The binder covered a surface of the DUF551 domain-containing protein from Acetobacter oeni where strands met short helices and their connecting loops. Leucine, methionine and other nonpolar side chains lay there among arginines and aspartates. The structures and effects described here all came from a prediction model, and real binding may differ.

The target sequence: MSETTSEMIEAAARVLCENQGFAPDGDDSECQSEMGVNWRAFEFDAKQAIGAANSVSPSPWQKIEAVPSGDEIFLAATIDGRVMVVRGNILQNMMRKDTPAHLQFPATHWMPLPAAPKVNDE

The starting design, a 93-residue minibinder: SVEAIREFVENVQAVYNKENGTDFTIAELVKKGLITDSIVEKGFSSLSEEKQKKLFDYAKKDFDVKDYDDLIEFLKLVVMNEAFNAEEAARAA

This is the structural model for those sequences.
């Protein structure tokens, strides 16, 4: 599942606008409906294109096929929406059925930790 | 040791609220991202020495916790899980 934001739509619409030969911030009658700026004429097409791309892009979450183990750290998620950063061997023990219920974390999916946000190094 | 874990979670909430002059629940603290290593450490240290040893030994034996730093990370997971469970119990009631 992916989230489409208004910023994503604008960025894509600006590209589509340029591809048709119009300045995104311009005000050409050929682009305009009642929106007043060229790129907005491409909002619908942009939203449709993003939707199509999302339909073929896999989620970063992977199903847990085997009980996790080891010292690697990753994100784990339950079907009820809990998400934790956890080390594999700890998660293995939180998933055991004989672990007390208040300490259980019945994970269904995992993903690698995302990279840290990039910092300009100039 | 259910009692030690429950007391630990209560200690975390109490320590944060006392130091900051607030009245947040544990669920609110978790949602706001306010559960730090320092507050978890203080909540653990507020347990009696007997309960600290009992909890640490349990974590090593049953969850493969290796050392004190690993314990603090495990206890953060416990806090997050307890906060979620408390919210779900309230909603179900």
């Amino acid at each position: 599942m992916s989230e489409t934001t208004s910023e994503m739509i604008e960025a894509a619409a600006r590209v589509l606008c340029e591809n048709q030969g119009f300045a995104p911030d311009g005000d050409d009658s050929e682009c305009q409906s009642e929106m007043g700026v060229n790129w907005r004429a491409f909002e619908f097409d942009a939203k449709q294109a993003i939707g199509a791309a999302n339909s073929v892009s896999p989620s970063p979450w992977q199903k847990i096929e085997a009980v996790p183990s080891g010292d690697e750290i990753f994100l784990a998620a339950t079907i009820d929406g809990r998400v934790m950063v956890v080390r594999g061997n700890i998660l293995q023990n939180m998933m055991r059925k004989d672990t007390p219920a208040h300490l259980q974390f019945p994970a269904t999916h995992w993903m690698p930790l995302p990279a840290a946000p990039k910092v300009n190094d100039e | 040791s259910v009692e030690a874990i429950r007391e630990f979670v209560e200690n975390v909430q109490a320590v944060y609220n006392k130091e900051n002059g607030t009245d947040f629940t544990i669920a609110e603290l978790v949602k706001k991202g306010l559960i730090t290593d320092s507050i978890v450490e203080k909540g653990f240290s507020s347990l009696s020495e007997e309960k600290q040893k009992k909890l640490f030994d349990y974590a090593k034996k049953d969850f493969d916790v290796k050392d004190y730093d690993d314990l603090i990370e495990f206890l953060k997971l416990v806090v997050m899980n307890e906060a979620f469970n408390a919210e779900e119990a309230a909603r179900a009631a």

The binder laid its fourth and fifth helices, and the loop between them, across this surface, with the first helix reaching the target's H102 and L103. Each trial was made on the reference, the best design up to that point, and compared with it. Mutations always refer to the binder.

The first trial, D64N, sharply reduced predicted binding. From the loop, D64 had formed a salt bridge and a backbone hydrogen bond with the target's R87 and hydrogen-bonded to its N89. Asparagine keeps the shape but drops the charge, and the binder could no longer be placed reliably. The attraction to R87 probably outweighed any repulsion from the target's nearby D71.

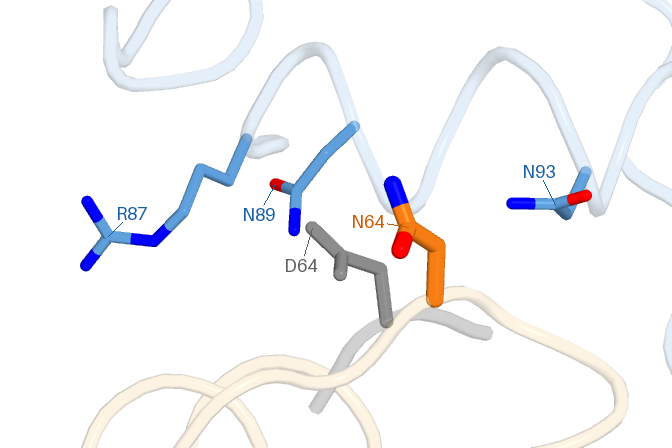
D64N beside the target's R87, N89 and N93, with the old side chain in gray, the new one in orange and target residues in blue. The close-ups each come from a single predicted structure, whose polar contacts are dashed; the text counts only contacts that most of the models share.

With K76M, in the fifth helix, predicted affinity fell. The lysine had made no consistent contact with the target, yet the variant's position became uncertain. The contacts offered no explanation.

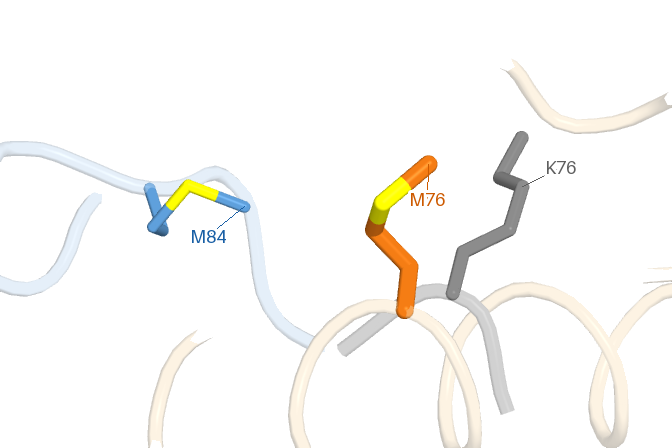
K76M with the target's M84.

V2A left predicted binding essentially unchanged. In the first helix, V2 had rested against the target's H102, whereas the shorter alanine made no lasting contact. That touch seemed dispensable, and the starting design remained the reference.

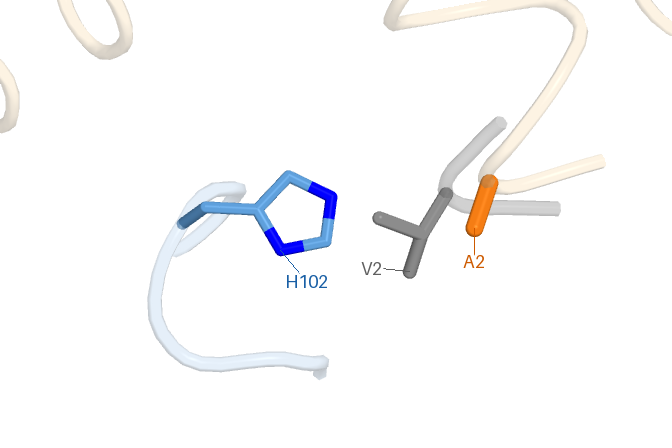
V2A with the target's H102.

V78I and E82Q, together in the fifth helix, were expected to reduce affinity. Isoleucine sat against the target's L103 as valine had, and glutamine grazed its H102 as glutamate had. The binder's D70 and L77 even gained packing against the target's R87 and F105, respectively. Nothing here accounted for the decline or singled out either mutation.

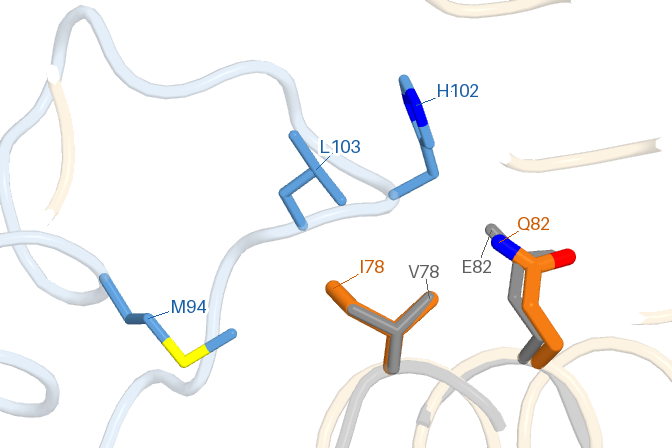
V78I and E82Q with the target's M94, H102 and L103.

Predicted affinity fell with L77Y. This fifth-helix leucine had nestled among the target's M84, V86 and M94, a nonpolar patch well suited to an aliphatic side chain. The tyrosine variant had no dependable binding mode, perhaps because the site could not accommodate a rigid ring with a polar hydroxyl.

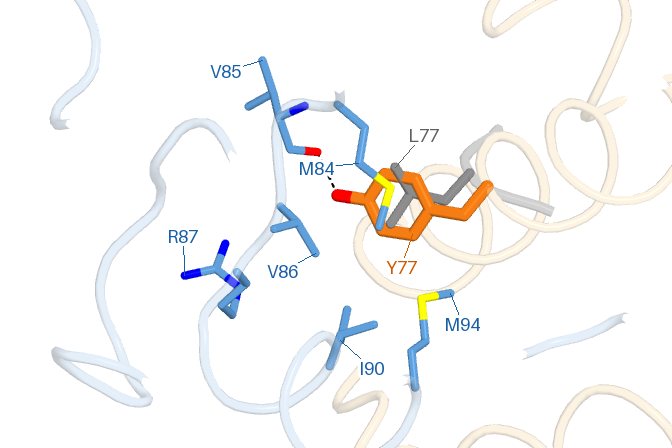
L77Y among the target's M84, V86, R87, I90 and M94.

F63Q brought a large drop in predicted affinity. At the end of the fourth helix, F63 had spread its ring across the target's N93, M94, T99 and L103. With glutamine, the model could not settle on a complex. A polar amide was presumably a poor substitute for that broad hydrophobic face.

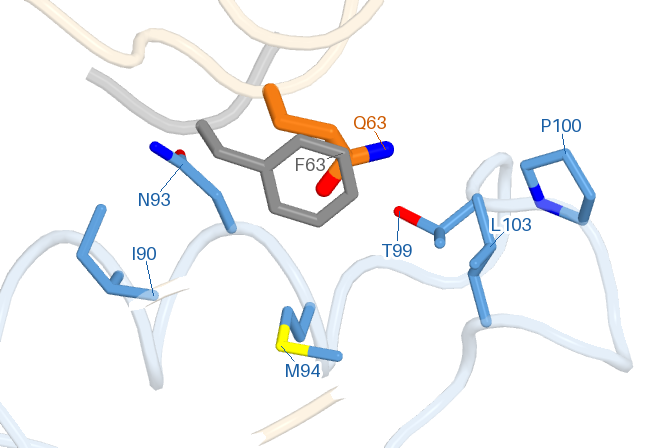
F63Q among the target's I90, N93, M94, T99, P100 and L103.

M80L, in the fifth helix, reduced predicted binding. Methionine had lain against the target's M84, and leucine kept that contact while also reaching the target's R82. The contacts alone did not explain the loss, though the branched side chain may have fitted less comfortably than the flexible one.

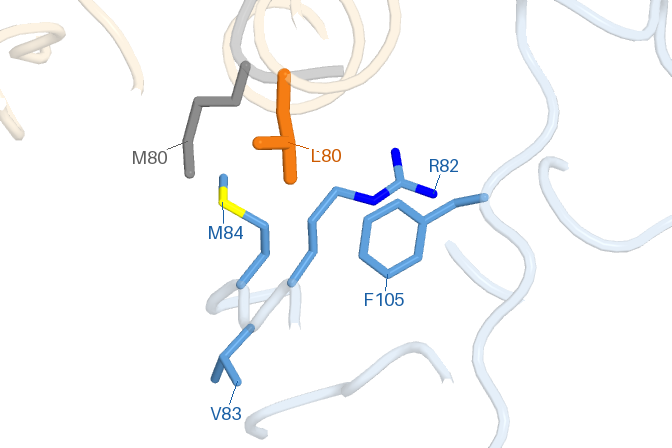
M80L with the target's R82, V83, M84 and F105.

The next trial combined D70I and F84L, and predicted affinity fell steeply. Toward opposite ends of the fifth helix, D70 had formed a salt bridge with the target's R87, and F84 had leaned on the target's D80 and R82. The variant could not be positioned with confidence. Losing a polar group beside the arginine or losing the ring could each have contributed, and the trial did not separate them.

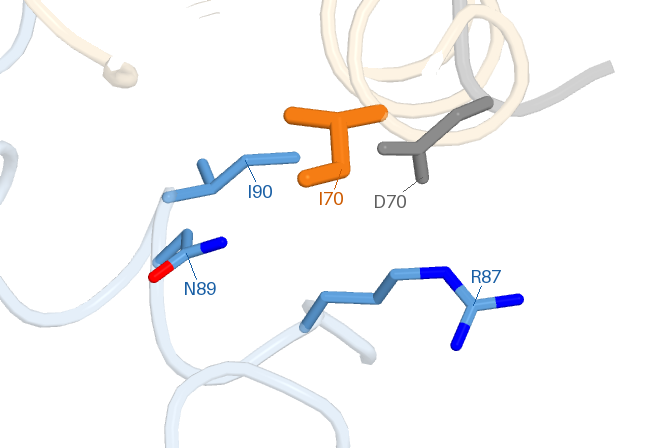
D70I with the target's R87, N89 and I90.

Pairing E82L with F84E was expected to reduce affinity. Leucine made fuller contact with the target's H102 than glutamate had, although the binder's V2 lost its own contact there. At position 84, the ring's packing gave way to a carboxylate near the target's D80. That repulsion was a plausible cause, but neither mutation was tested alone.

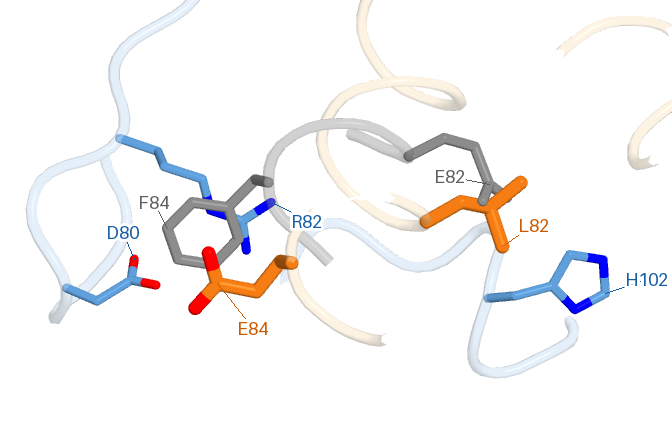
F84E and E82L with the target's D80, R82 and H102.

K66E lowered predicted affinity. From the loop, K66 had paired with the target's D71 while lying against its like-charged R87. The charge reversal left the binder's placement in doubt, probably because it added another acid, alongside the binder's D64, close to the target's D71.

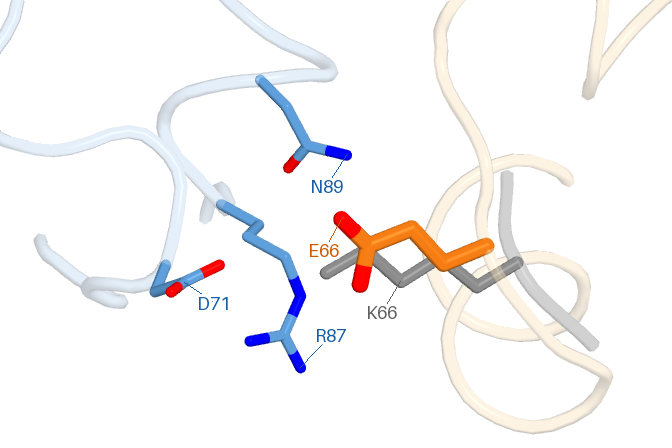
K66E with the target's D71, R87 and N89.

Predicted binding was reduced by F63L, though less severely than by F63Q. Leucine preserved the nonpolar character of the ring that had covered the target's N93, M94, T99 and L103, yet no reliable complex emerged. Taken together, the two substitutions suggested that this site needed size and flatness as well as hydrophobicity.

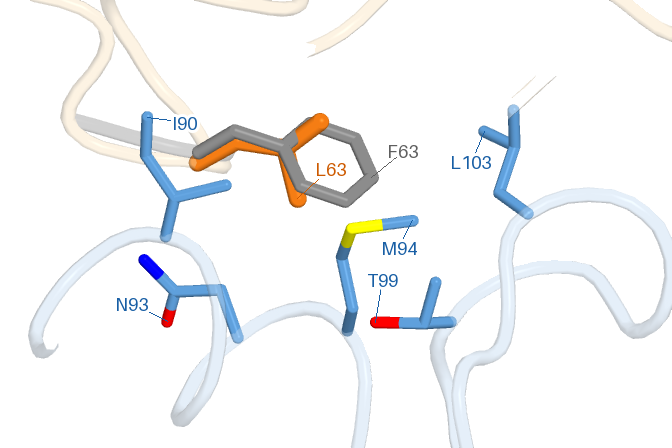
F63L among the target's I90, N93, M94, T99 and L103.

With V2M and N81K, predicted affinity rose, and this variant became the reference. In the fifth helix, N81 had hydrogen-bonded to the target's R82 and the backbone of its Q104. The longer lysine instead bonded to the backbone of the target's A101, H102 and Q104, and lay along L103, Q104, F105 and P106. Such a site suits lysine, whose ammonium group can donate to carbonyls at a helix end while its methylenes pack against neighbors.

The methionine at position 2 only brushed the target's P100 and L103, where valine had rested on H102. Elsewhere, the binder's L77 and M80 gained contact with the target's F105, and its D70 with I90, while its F63 lost L103 and its F84 lost R82. The lysine looked the likelier source of the gain, but the two mutations were not separated.

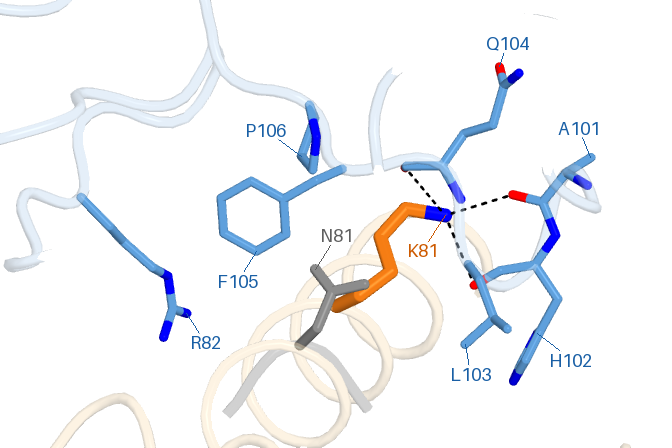
N81K with the target's R82 and A101 through P106.

E87R, late in the fifth helix, made no appreciable difference to predicted binding. Glutamate had been attracted to the target's R82 and repelled by its D80, and arginine reversed those relationships. With both charges on offer, the exchange apparently canceled out, and it was not kept.

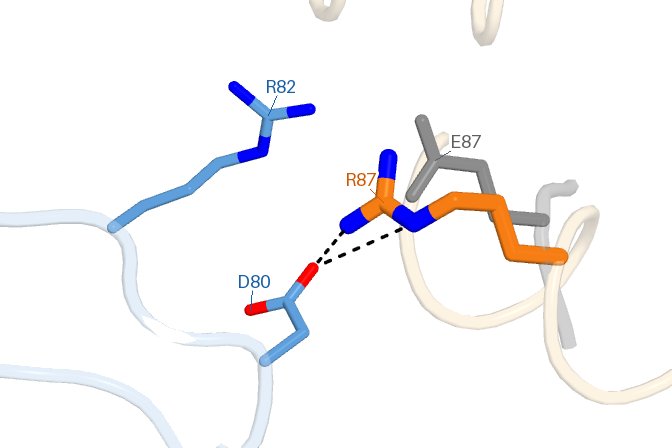
E87R with the target's D80 and R82.

F63A together with K81E greatly reduced predicted binding, leaving no trustworthy arrangement of the two chains. Alanine removed the ring that had lain on the target's N93, M94 and T99. Glutamate could not donate the hydrogen bonds that lysine had made to the backbone of the target's A101, H102 and Q104. Either might have been damaging, and since position 63 had already proved sensitive, the loss could not be assigned to K81E.

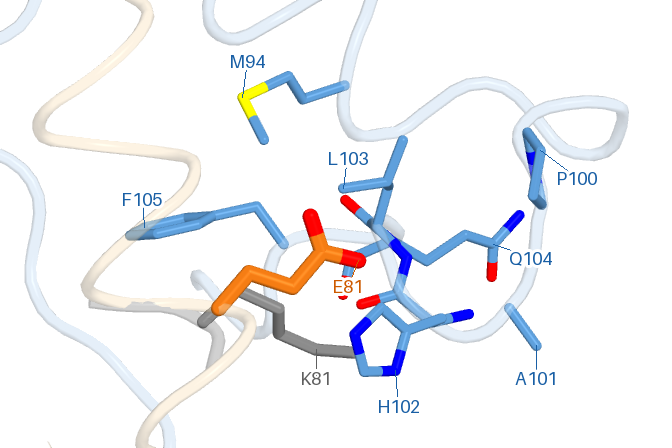
K81E, laid onto the reference's pose, with the target's M94 and P100 through F105.

D70Q produced a large rise in predicted affinity and was carried forward in the new reference. Aspartate had formed a salt bridge with the target's R87 and touched its I90. Glutamine lay against R87 instead, and the binder's E73, about a helical turn along, took up the salt bridge.

The neighborhood shifted too. The binder's D64 moved its backbone hydrogen bond from the target's R87 to N89, its K66 no longer sat near R87, and its F63 regained L103, while its L77 lost M84. A neutral, polar side chain at position 70 may have let the arginine settle with a better-placed acid. This also suggested that the earlier result with D70I and F84L reflected more than the loss of a charge.

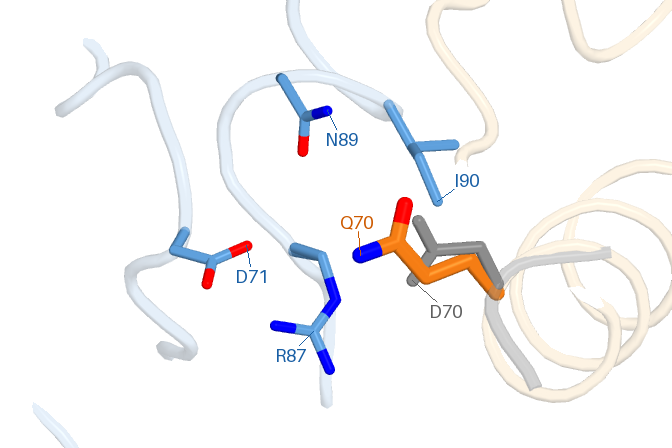
D70Q with the target's D71, R87, N89 and I90.

Predicted affinity held about level with K31E and E87K. In the second helix, K31 had only skimmed the target's R82, and glutamate formed a salt bridge with it. At position 87, lysine traded repulsion from the target's D80 for repulsion from its R82. The new ion pair brought no evident net benefit, and the reference stayed.

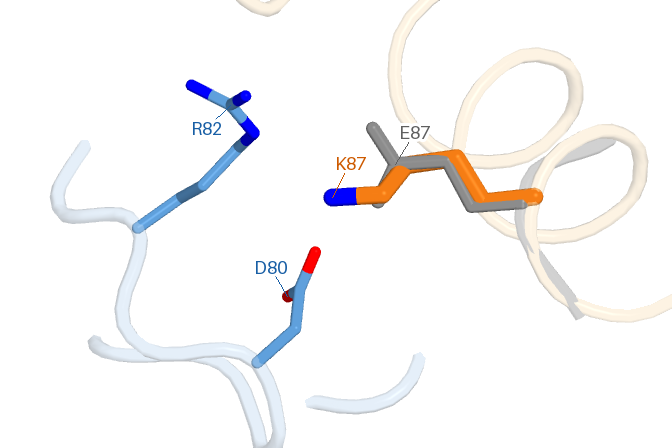
E87K with the target's D80 and R82.

K66R with E82V left predicted binding about the same. By now K66 merely grazed the target's N89, and arginine restored a salt bridge to its D71. Valine gave up glutamate's faint contact with the target's H102. Meanwhile the binder's K81 gained packing on H102 but lost its hydrogen bond to A101 and its contact with P106. Gains and losses may have balanced, and neither mutation was retained.

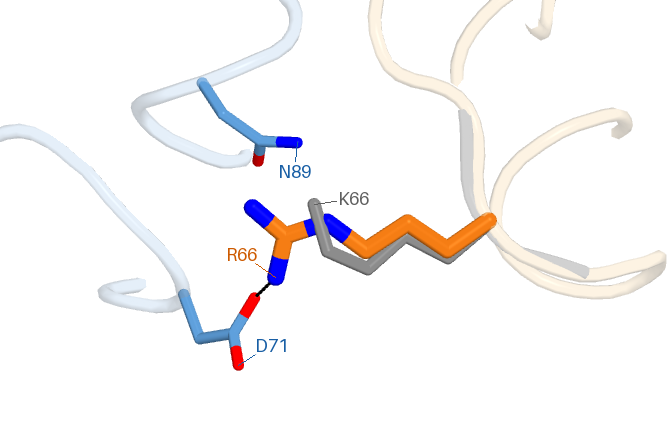
K66R with the target's D71 and N89.

E73R was expected to reduce affinity greatly. Since D70Q, this glutamate had been the salt-bridge partner of the target's R87. Arginine would set like charges face to face, which probably explained why the model found no convincing placement for the variant.

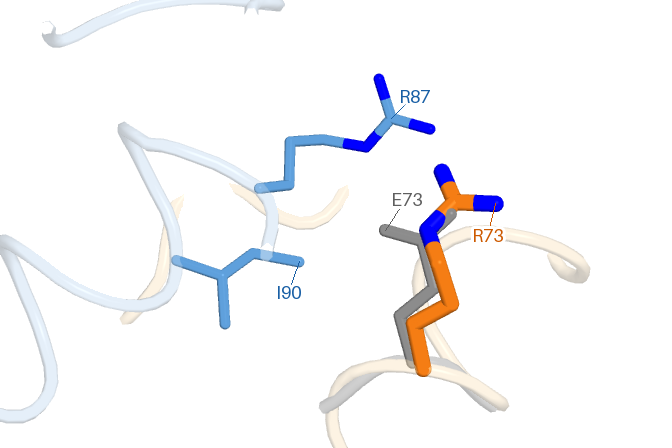
E73R, laid onto the reference's pose, with the target's R87 and I90.

With F84Y, predicted binding was practically unchanged. Tyrosine lay against the target's I79, D80 and P106 just as phenylalanine had. The ring appeared to provide the contact, with the hydroxyl tolerated but adding little.

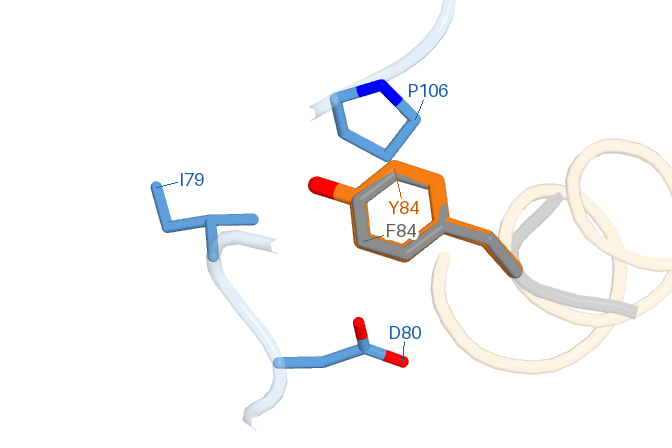
F84Y with the target's I79, D80 and P106.

The best design overall was the reference established by D70Q, which also carried V2M and N81K. Its interface was modelled with confidence, and its predicted affinity was far above that of the start.

Its sequence: SMEAIREFVENVQAVYNKENGTDFTIAELVKKGLITDSIVEKGFSSLSEEKQKKLFDYAKKDFDVKDYDQLIEFLKLVVMKEAFNAEEAARAA

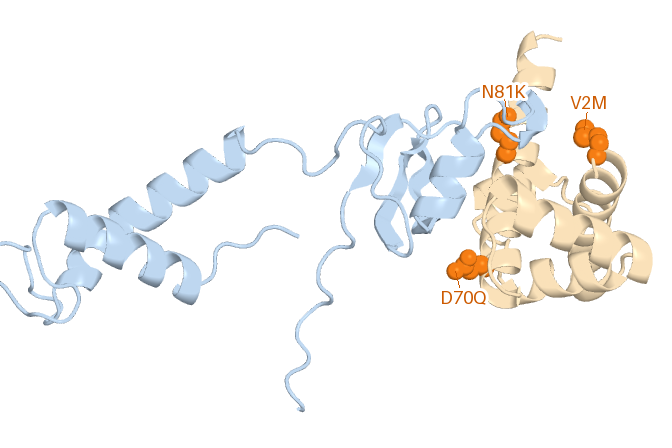
The final complex, with the target in pale blue, the binder in pale orange and the side chains that differ from the start as orange spheres.

The predictions favored a binder that covered the target's I90, M94, L103 and F105 with well-fitted nonpolar side chains. Binder position 63 called for phenylalanine over leucine or glutamine, position 77 for leucine over tyrosine, and position 80 for methionine over leucine. The binder's I5, Y58, V65, F74 and V78 completed that surface, and either phenylalanine or tyrosine served at position 84.

Around this core, the preferred polar arrangement had aspartate at binder position 64 beside the target's N89, glutamine at 70 against its R87, and glutamate at 73 pairing with that arginine. Lysine at 81, gained together with V2M, suited the exposed backbone of the target's A101 to Q104.

The changes to avoid were a positive charge at binder position 73, loss of the acid at 64 or the ring at 63, and acids at 66 or probably 84, which faced the target's aspartates. Lysine was also better kept at 76, for reasons that stayed unclear. Rearranging charges at binder positions 31 and 87, on the rim by the target's D80 and R82, offered little predicted gain.